# Reading a nanobody interface with a PqqD family protein

The target is a small PqqD family protein from the FCB group of bacteria. Its site spans helices, strands and loops, mixing aromatic and aliphatic side chains with charged ones.

Target sequence: MKPKSNLRLRKIGRQYMIVNTRQENVDLSDVFTLNETAAGLWQQMIQGTTAPEELADWLCEIYEVDRETALQDVKKQLAQWKAYGLID

Starting nanobody (VHH): EVQLVESGGGLVQAGGSLRLFCAASGFRVRFFDMAWLRQAPGKRREWVATIASDGSINYADSVKDRFTISRDNAKNTVSLQMNSLKPEDTAIYFCAREAMFSRSPYDPEYDYWGQGTQVTVSS

Predicted complex (target, then binder):
Amino acid sequence: MKPKSNLRLRKIGRQYMIVNTRQENVDLSDVFTLNETAAGLWQQMIQGTTAPEELADWLCEIYEVDRETALQDVKKQLAQWKAYGLID
Amino acid sequence: EVQLVESGGGLVQAGGSLRLFCAASGFRVRFFDMAWLRQAPGKRREWVATIASDGSINYADSVKDRFTISRDNAKNTVSLQMNSLKPEDTAIYFCAREAMFSRSPYDPEYDYWGQGTQVTVSS
């Protein structure tokens, strides 16, 4: 499970947008935005940390979220990204 | 487990004040964008106010200058001070955490909600 290789994050104000580097002439109807926490998860996955348990541990260390909550948030986030075709 | 529990609602006469509280567990409110929304009878839920993780605050035009959102990181609570209340403010008020991921920057999504607290403003 990993982010698709043609997708990049671009920071816009307080949020991040997912941009497709391969679609120069296609209007995207969906604008996917991430807060700083979700952007951090995305970047951890790009760096090779893709197991939900490891991502949850990272969240616990950085955002003071309890382990059960962190794991549920990670699982929800990964399911959403997979459903929208943003990760393999 | 995430829980959001609202309190402080009640019956108040027009022109009066109420303070709502939202107690959060399972996460720290300081790291998330937190919002109050309300739903009047027969209406869609409408956004009222947001306090962002960086401390930025925004209000719906209908409540601006009458309502104040605040956050107590030590108590892990979000509050809504409501002054100069009007009968049209009558609604169930919900505390919500903004989702970390959205399909639209203009239409925030919320991933956790409280059960709501009733505010009734009599004329």

Residues are numbered sequentially along each chain, without an antibody numbering scheme. All structures here are computed, and the effect of each replacement is inferred from those predictions rather than measured.

At the start, the binder's CDR1 loop lies against target Tyr63, Glu64 and Val65, and both CDR1 and CDR2 reach target Arg14. CDR3 runs along the target strand around Thr33 and onto the neighbouring helices. Each variant alters the working design, the best nanobody so far.

## 1. Phe31→Tyr

Q: What does Phe31→Tyr, which adds a hydroxyl to a CDR1 ring, do to the complex?

A: It is predicted to destabilize it. The phenylalanine rests against target Tyr63 and Glu64, whereas the tyrosine variant cannot be placed reliably. The hydroxyl may be hard to accommodate there, but no new contacts are available to confirm this.

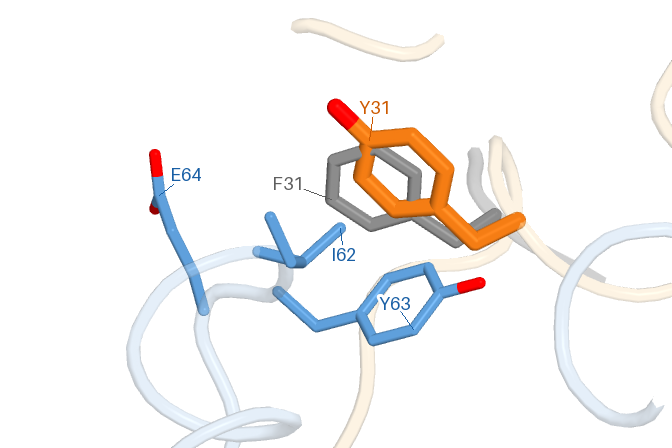
Phe31→Tyr beside target Ile62, Tyr63 and Glu64, with the old side chain gray, the new one orange and target residues blue. Each close-up shows one of several predicted models, with close polar atoms joined by dashes; the description keeps to bonds found in a majority of the models.

## 2. Ser56→Lys

Q: Does a positive charge in CDR2, from Ser56→Lys, make a difference?

A: Predicted stability stays about the same, and the working design keeps serine. Ser56 only grazes target Arg14, and lysine makes no lasting contact, as suits a peripheral position. Elsewhere, binder Gly26 gains a backbone hydrogen bond with target Asp66, without evident benefit.

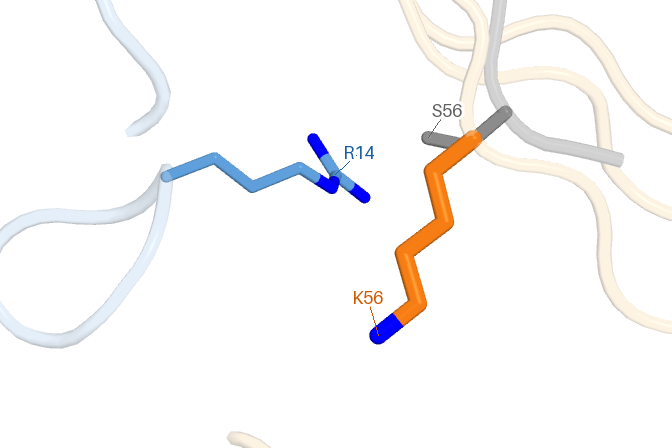
Ser56→Lys near target Arg14.

## 3. Phe31→His and Phe101→Met

Q: What follows from pairing Phe31→His in CDR1 with Phe101→Met in CDR3?

A: The prediction is essentially unchanged, and neither is kept. Histidine holds on to target Tyr63 but loses Glu64. Methionine retains target Phe32, Leu34, Gln80, Trp81 and Tyr84 while losing Gln77 and Leu86, and binder Met100 picks up target Ala38. A flexible nonpolar chain seems able to fill much of the ring's space.

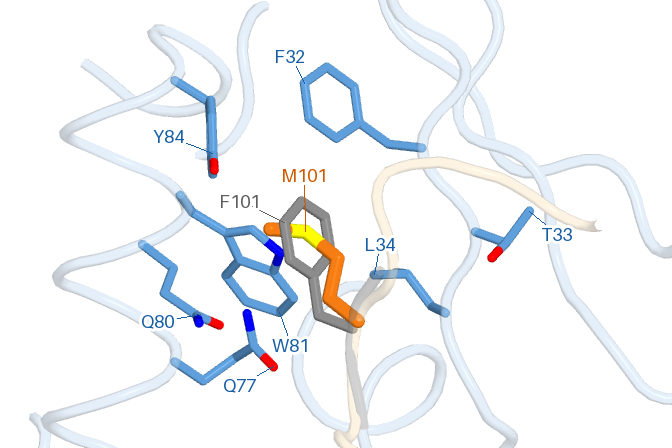
Phe101→Met among target Phe32, Leu34, Gln80, Trp81 and Tyr84.

## 4. Pro105→Gln

Q: How does the design respond to Pro105→Gln in CDR3?

A: The replacement is predicted to be about neutral, so proline stays. Its contact with target Val31 gives way to glancing contacts with Gln15, Met17, Val31 and Thr33. Proline's rigid ring therefore appears dispensable.

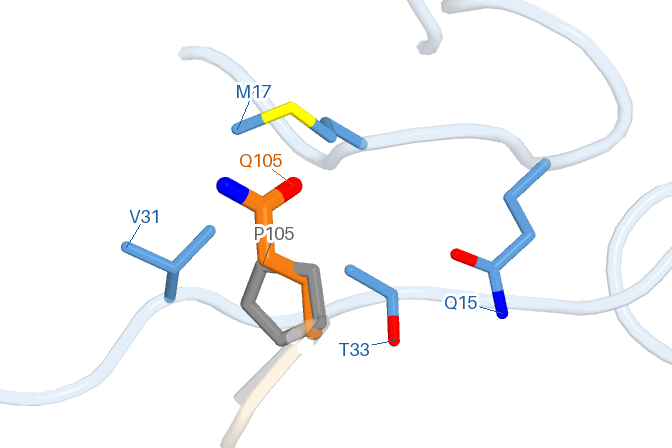
Pro105→Gln near target Gln15, Met17, Val31 and Thr33.

## 5. Pro105→Ile

Q: What about a nonpolar replacement at the same place, Pro105→Ile?

A: This is a predicted loss. Proline leans on target Val31, but with isoleucine no dependable pose emerges. Since glutamine is tolerated, the trouble may be isoleucine's branching next to the backbone, which could restrict the loop's shape.

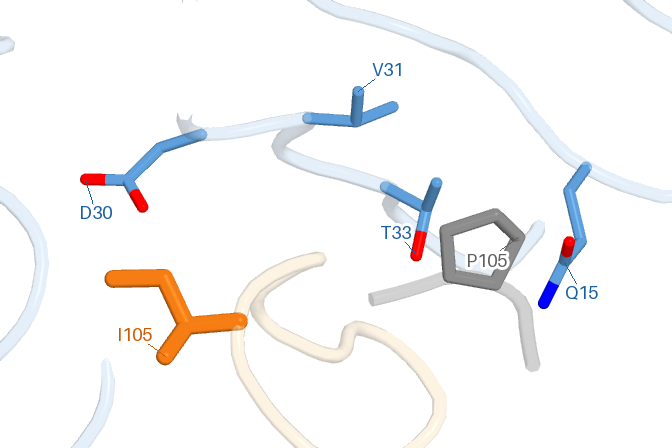
Pro105→Ile, overlaid on the earlier pose, near target Gln15, Asp30, Val31 and Thr33.

## 6. Ile57→Thr and Ser102→Lys

Q: What happens with Ile57→Thr in CDR2 and Ser102→Lys in CDR3?

A: The pair brings a large predicted gain and becomes the working design. Position 57 has no consistent target contact before or after, and lysine keeps serine's backbone hydrogen bond with target Thr33. Binder Met100 gains target Ala38, while binder Phe101 loses target Gln77. These small changes do not explain the size of the gain, and neither replacement can take sole credit.

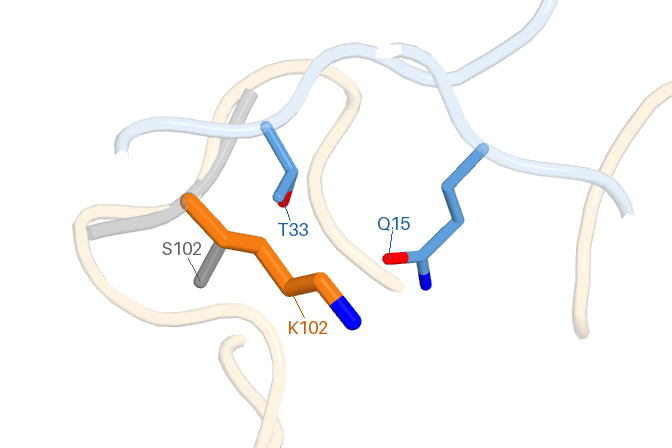
Ser102→Lys beside target Gln15 and Thr33.

## 7. Lys102→Gly and Pro105→Arg

Q: How does CDR3 take Lys102→Gly together with Pro105→Arg?

A: They are predicted to destabilize the complex greatly. In the working design, Lys102 bonds to the backbone of target Thr33 and Pro105 lies against that same residue. The variant has no trustworthy placement. Glycine's flexibility and the removal of proline could loosen the loop, though the two effects cannot be separated.

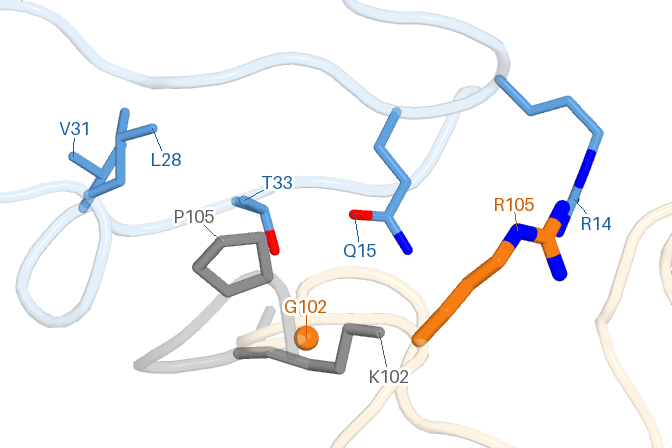
Lys102→Gly and Pro105→Arg, overlaid on the earlier pose, near target Gln15, Val31 and Thr33.

## 8. Glu98→Asp

Q: Does shortening an acidic CDR3 side chain, Glu98→Asp, matter?

A: It is predicted to stabilize the complex and joins the working design. Glutamate has no regular partner on the target, and aspartate only brushes Gln15. Elsewhere, binder Glu1 gains a hydrogen bond involving the backbone with target Glu68, binder Phe27 meets target Val65, and binder Phe32 meets target Thr37. The benefit may be indirect, with the shorter chain letting the loops settle closer.

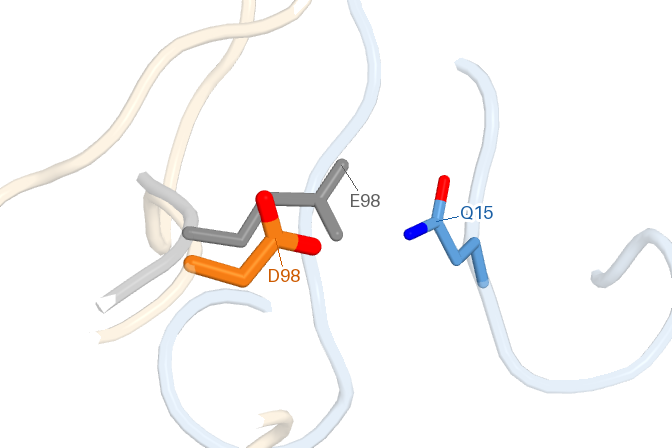
Glu98→Asp near target Gln15.

## 9. Phe31→Ile and Phe101→Asp

Q: What comes of exchanging two rings, Phe31→Ile in CDR1 and Phe101→Asp in CDR3?

A: A large predicted loss results, with no reliable pose. The working design sets Phe31 against target Tyr63 and Glu64, and Phe101 in a mostly hydrophobic pocket of target Phe32, Leu34, Gln80, Trp81, Tyr84 and Leu86. Burying a carboxylate there would probably be costly, although isoleucine may contribute too.

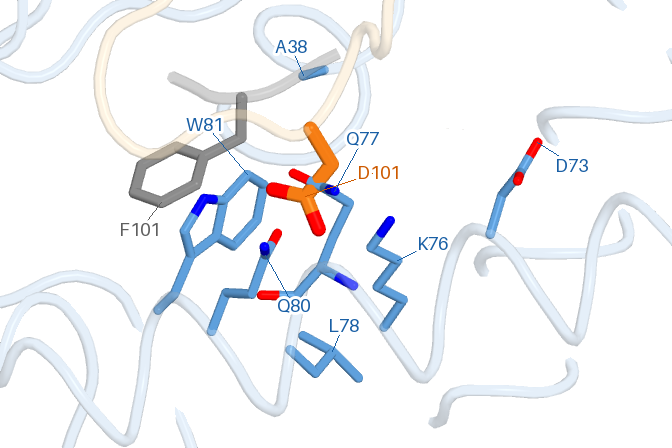
Phe101→Asp, overlaid on the earlier pose, near target Lys76, Gln77, Gln80 and Trp81.

## 10. Phe32→Leu and Arg103→Val

Q: How do the binder replacements Phe32→Leu in CDR1 and Arg103→Val in CDR3 fare?

A: They are predicted to destabilize the complex strongly. Leucine loses the ring's contacts with target Thr37 and Val65. Valine keeps arginine's contact with target Tyr84 and adds backbone hydrogen bonding to Thr33, but gives up target Phe32. The pose shifts, separating binder Phe27 from target Val65. The smaller side chains plausibly cover too little surface, though their shares are unknown.

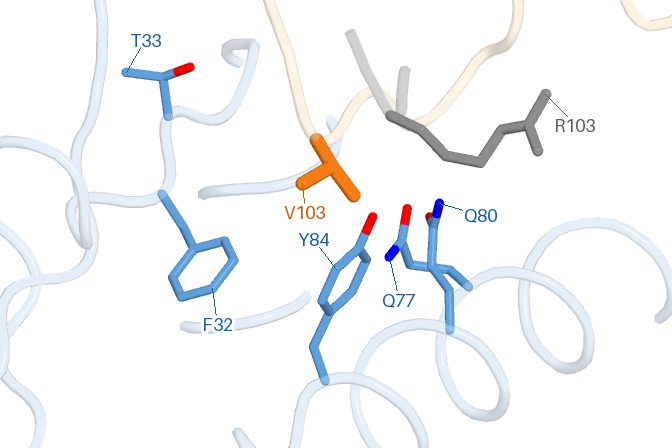
Arg103→Val near target Phe32, Thr33 and Tyr84, with the old binder overlaid on the new pose.

## 11. Phe101→Trp

Q: What does a larger ring in the pocket, Phe101→Trp, bring?

A: It brings a large predicted loss. Tryptophan touches all of phenylalanine's partners and adds target Gln77, which binder Met100 loses. The contacts alone do not account for this result. One reading is that the bulkier indole crowds the pocket and disturbs its neighbour, so touching more residues need not mean fitting better.

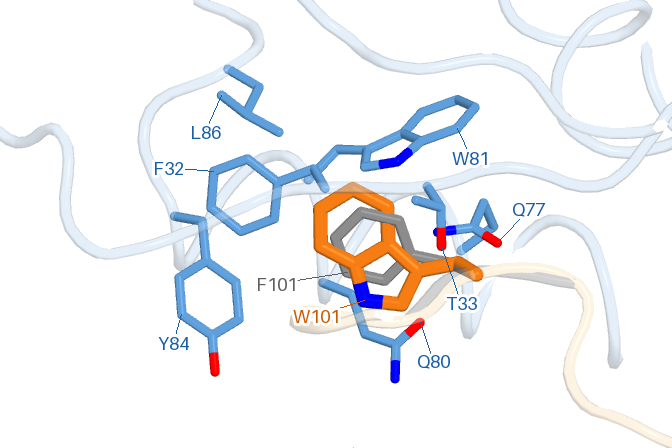
Phe101→Trp among target Phe32, Gln77, Trp81, Tyr84 and Leu86.

## 12. Lys102→Asn

Q: What is the effect of Lys102→Asn in CDR3?

A: The complex is predicted to be much less stable. Lysine pairs with target Thr33 through the backbone, which asparagine could also do in principle, yet the variant finds no convincing pose. Both serine and lysine support that bond, so asparagine may favor a different backbone shape. Losing the positive charge may also count.

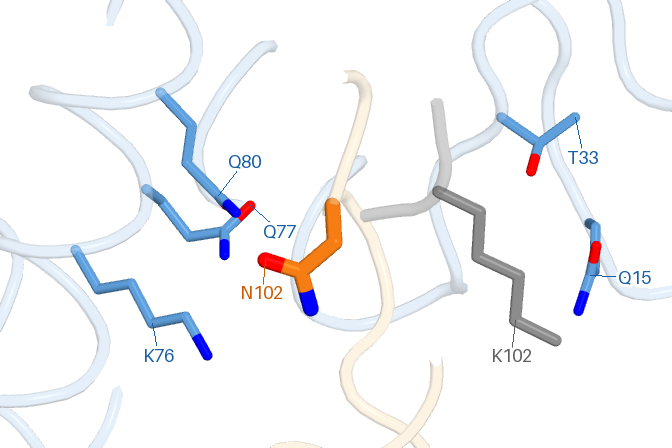
Lys102→Asn, overlaid on the earlier pose, with target Gln15, Thr33, Gln77 and Gln80.

## 13. Asp33→Tyr and Arg103→Leu

Q: What if two charges are removed, through Asp33→Tyr in CDR1 and Arg103→Leu in CDR3?

A: The predicted loss is large, and the binder's placement becomes uncertain. Asp33 forms a salt bridge with target Arg14 that tyrosine cannot reproduce. Arg103 lies against target Phe32 and Tyr84, aromatic rings that suit its long chain and flat cationic tip. Either replacement could be responsible.

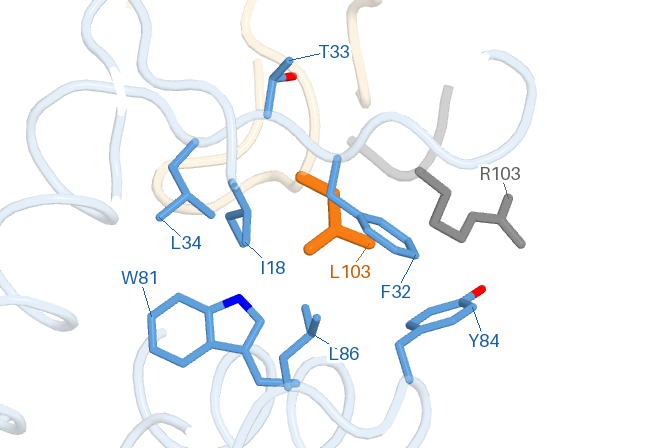
Arg103→Leu, overlaid on the earlier pose, near target Phe32, Leu34, Trp81 and Tyr84.

## 14. Met100→Phe

Q: How does an aromatic replacement in CDR3, Met100→Phe, compare?

A: It is predicted to destabilize the complex severely. Methionine pairs with the backbone of target Asn35 and fits among Asn35, Thr37, Ala38, Asp73 and Gln77. Phenylalanine retains a hydrogen bond to Asn35 but lies against target Thr37, Leu59 and Tyr63 in a shifted pose, and binder Gly26 loses its bond with target Asp66. A rigid ring seems unable to follow methionine's path.

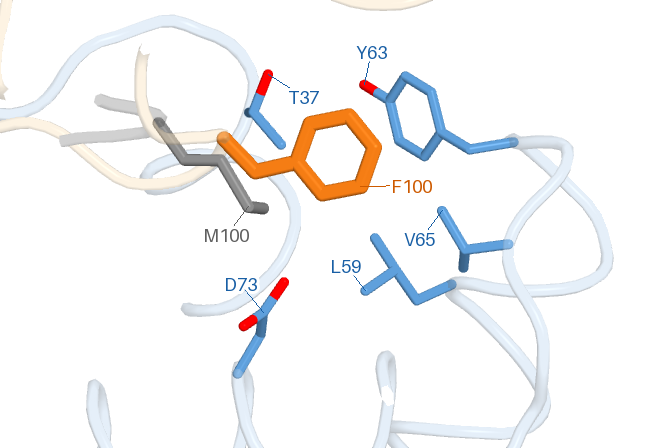
Met100→Phe near target Thr37, Leu59 and Tyr63, with the old binder overlaid on the new pose.

## 15. Ala52→Phe and Phe101→Trp

Q: What happens when Ala52→Phe in CDR2 accompanies Phe101→Trp?

A: The pair gives a large predicted loss. The new phenylalanine presses on target Arg14, which alanine only skims, and binder Asp33 loses its salbridge partner in that arginine. Tryptophan gains a hydrogen bond to target Gln80 and contact with Gln77 but loses Leu34. Because tryptophan alone is already very unfavorable, the cost of Phe52 remains unclear.

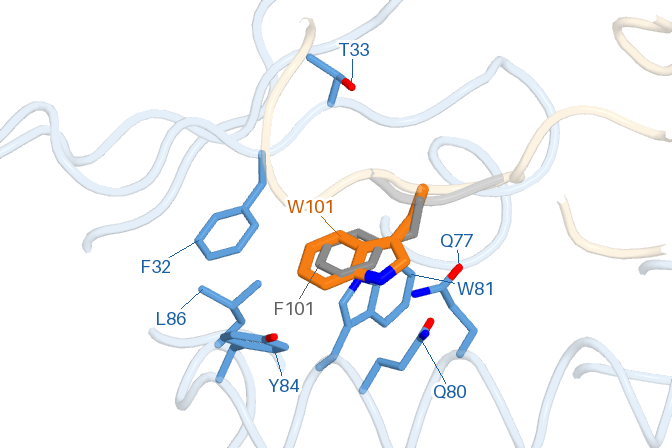
Phe101→Trp among target Phe32, Gln80, Trp81 and Tyr84.

## 16. Lys102→Asp and Arg103→Tyr

Q: Where do the adjacent CDR3 replacements Lys102→Asp and Arg103→Tyr lead?

A: Predicted stability falls sharply, and the binder adopts a different pose. Aspartate loses the backbone bond with target Thr33. Position 103 leaves target Phe32 and Tyr84 for Thr37, Leu59, Tyr63 and Val65, with a hydrogen bond to Asp73. These new contacts apparently cannot make up for leaving the strand.

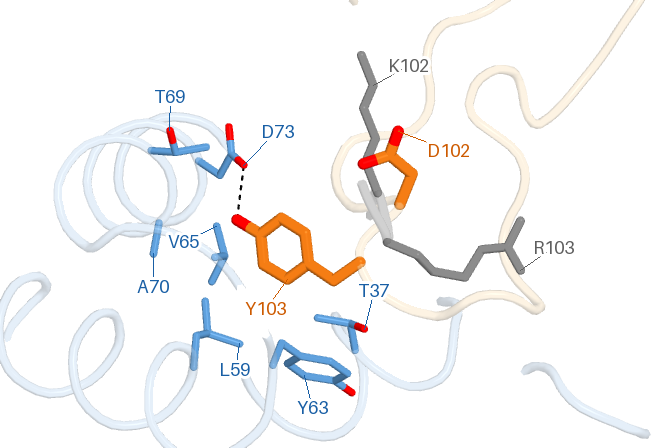
Arg103→Tyr and Lys102→Asp with target Thr37, Tyr63, Val65 and Asp73, the old binder overlaid on the new pose.

## 17. Arg30→Tyr and Asp33→Arg

Q: How does CDR1 respond to Arg30→Tyr with Asp33→Arg?

A: The outcome is a large predicted loss, without a credible pose. The replacements remove two salt bridges, from binder Arg30 to target Glu64 and from binder Asp33 to target Arg14. The new arginine would also face a like charge, so a charge mismatch is a reasonable inference.

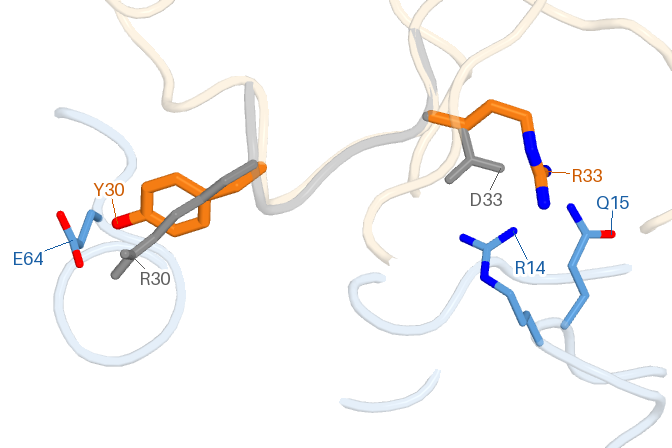
Arg30→Tyr and Asp33→Arg, overlaid on the earlier pose, with target Arg14, Gln15 and Glu64.

## 18. Arg28→Thr

Q: What does Arg28→Thr, also in CDR1, change?

A: Predicted stability holds about level, and arginine is retained. It rests on target Glu64, whereas threonine touches Val65 and hydrogen bonds to Asp73 in a shifted pose. Binder Arg30 gains target Tyr63 and Val65, while binder Glu1 and Val2 lose target Glu68 and Thr69. The gains and losses seem to cancel.

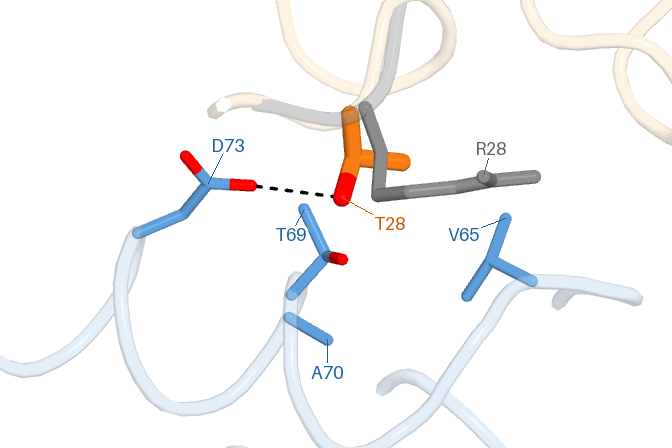
Arg28→Thr near target Val65, Thr69 and Asp73, with the old binder overlaid on the new pose.

## 19. Met100→Ile

Q: How does a branched chain of similar size, Met100→Ile, behave in CDR3?

A: It is predicted to destabilize the complex greatly. Isoleucine leaves methionine's place around target Asn35 for target Phe32 and Tyr84, and its backbone pairs with Thr33 instead. The binder's N-terminal contacts with target Glu68 and Thr69 vanish. The loop appears to slide along the strand, suggesting that hydrophobicity alone is insufficient here.

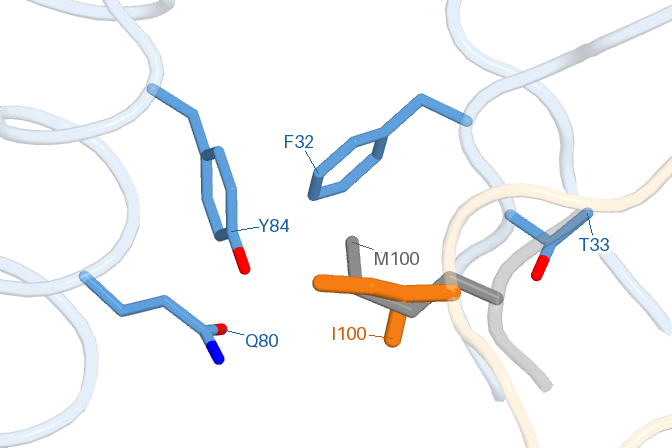
Met100→Ile near target Phe32, Thr33, Gln80 and Tyr84, with the old binder overlaid on the new pose.

## What the predictions favor

The best design overall is variant 8, carrying Ile57→Thr, Glu98→Asp and Ser102→Lys. It shows a large predicted gain over the start, and its interface is modelled with confidence.

Final sequence: EVQLVESGGGLVQAGGSLRLFCAASGFRVRFFDMAWLRQAPGKRREWVATIASDGSTNYADSVKDRFTISRDNAKNTVSLQMNSLKPEDTAIYFCARDAMFKRSPYDPEYDYWGQGTQVTVSS

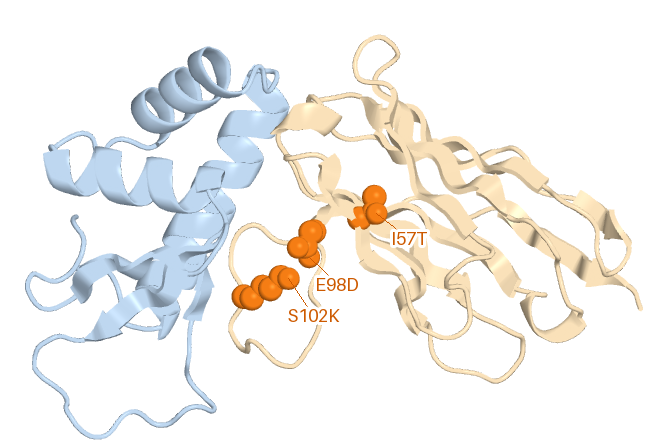
The whole final complex, with the target pale blue, the binder pale orange and side chains that differ from the start as orange spheres.

The predictions favor an interface centred on binder positions 100 to 103, with backbone bonds to target Asn35 and Thr33. Position 100 prefers flexible, unbranched methionine to phenylalanine or isoleucine. Position 101 suits a moderately sized hydrophobic group, phenylalanine or perhaps methionine, while tryptophan and probably aspartate are best avoided. Lysine is favored over asparagine at 102. Arginine at 103 covers target Phe32 and Tyr84, though it is only ever replaced alongside another residue. Nearby, aspartate is preferred to glutamate at 98, and 105 accepts proline or glutamine but disfavors isoleucine.

Around this core, the favored design lays CDR1 rings over target Tyr63 and Val65 and matches charges: binder Asp33 and Asp54 with target Arg14, binder Arg30 with target Glu64, binder Arg97 with target Asp73, and binder Asp111 with target Lys76. No variant isolates the worth of these bridges. The predictions favor keeping them, avoiding tyrosine at binder position 31, and choosing side chains that leave CDR3 aligned with the target strand.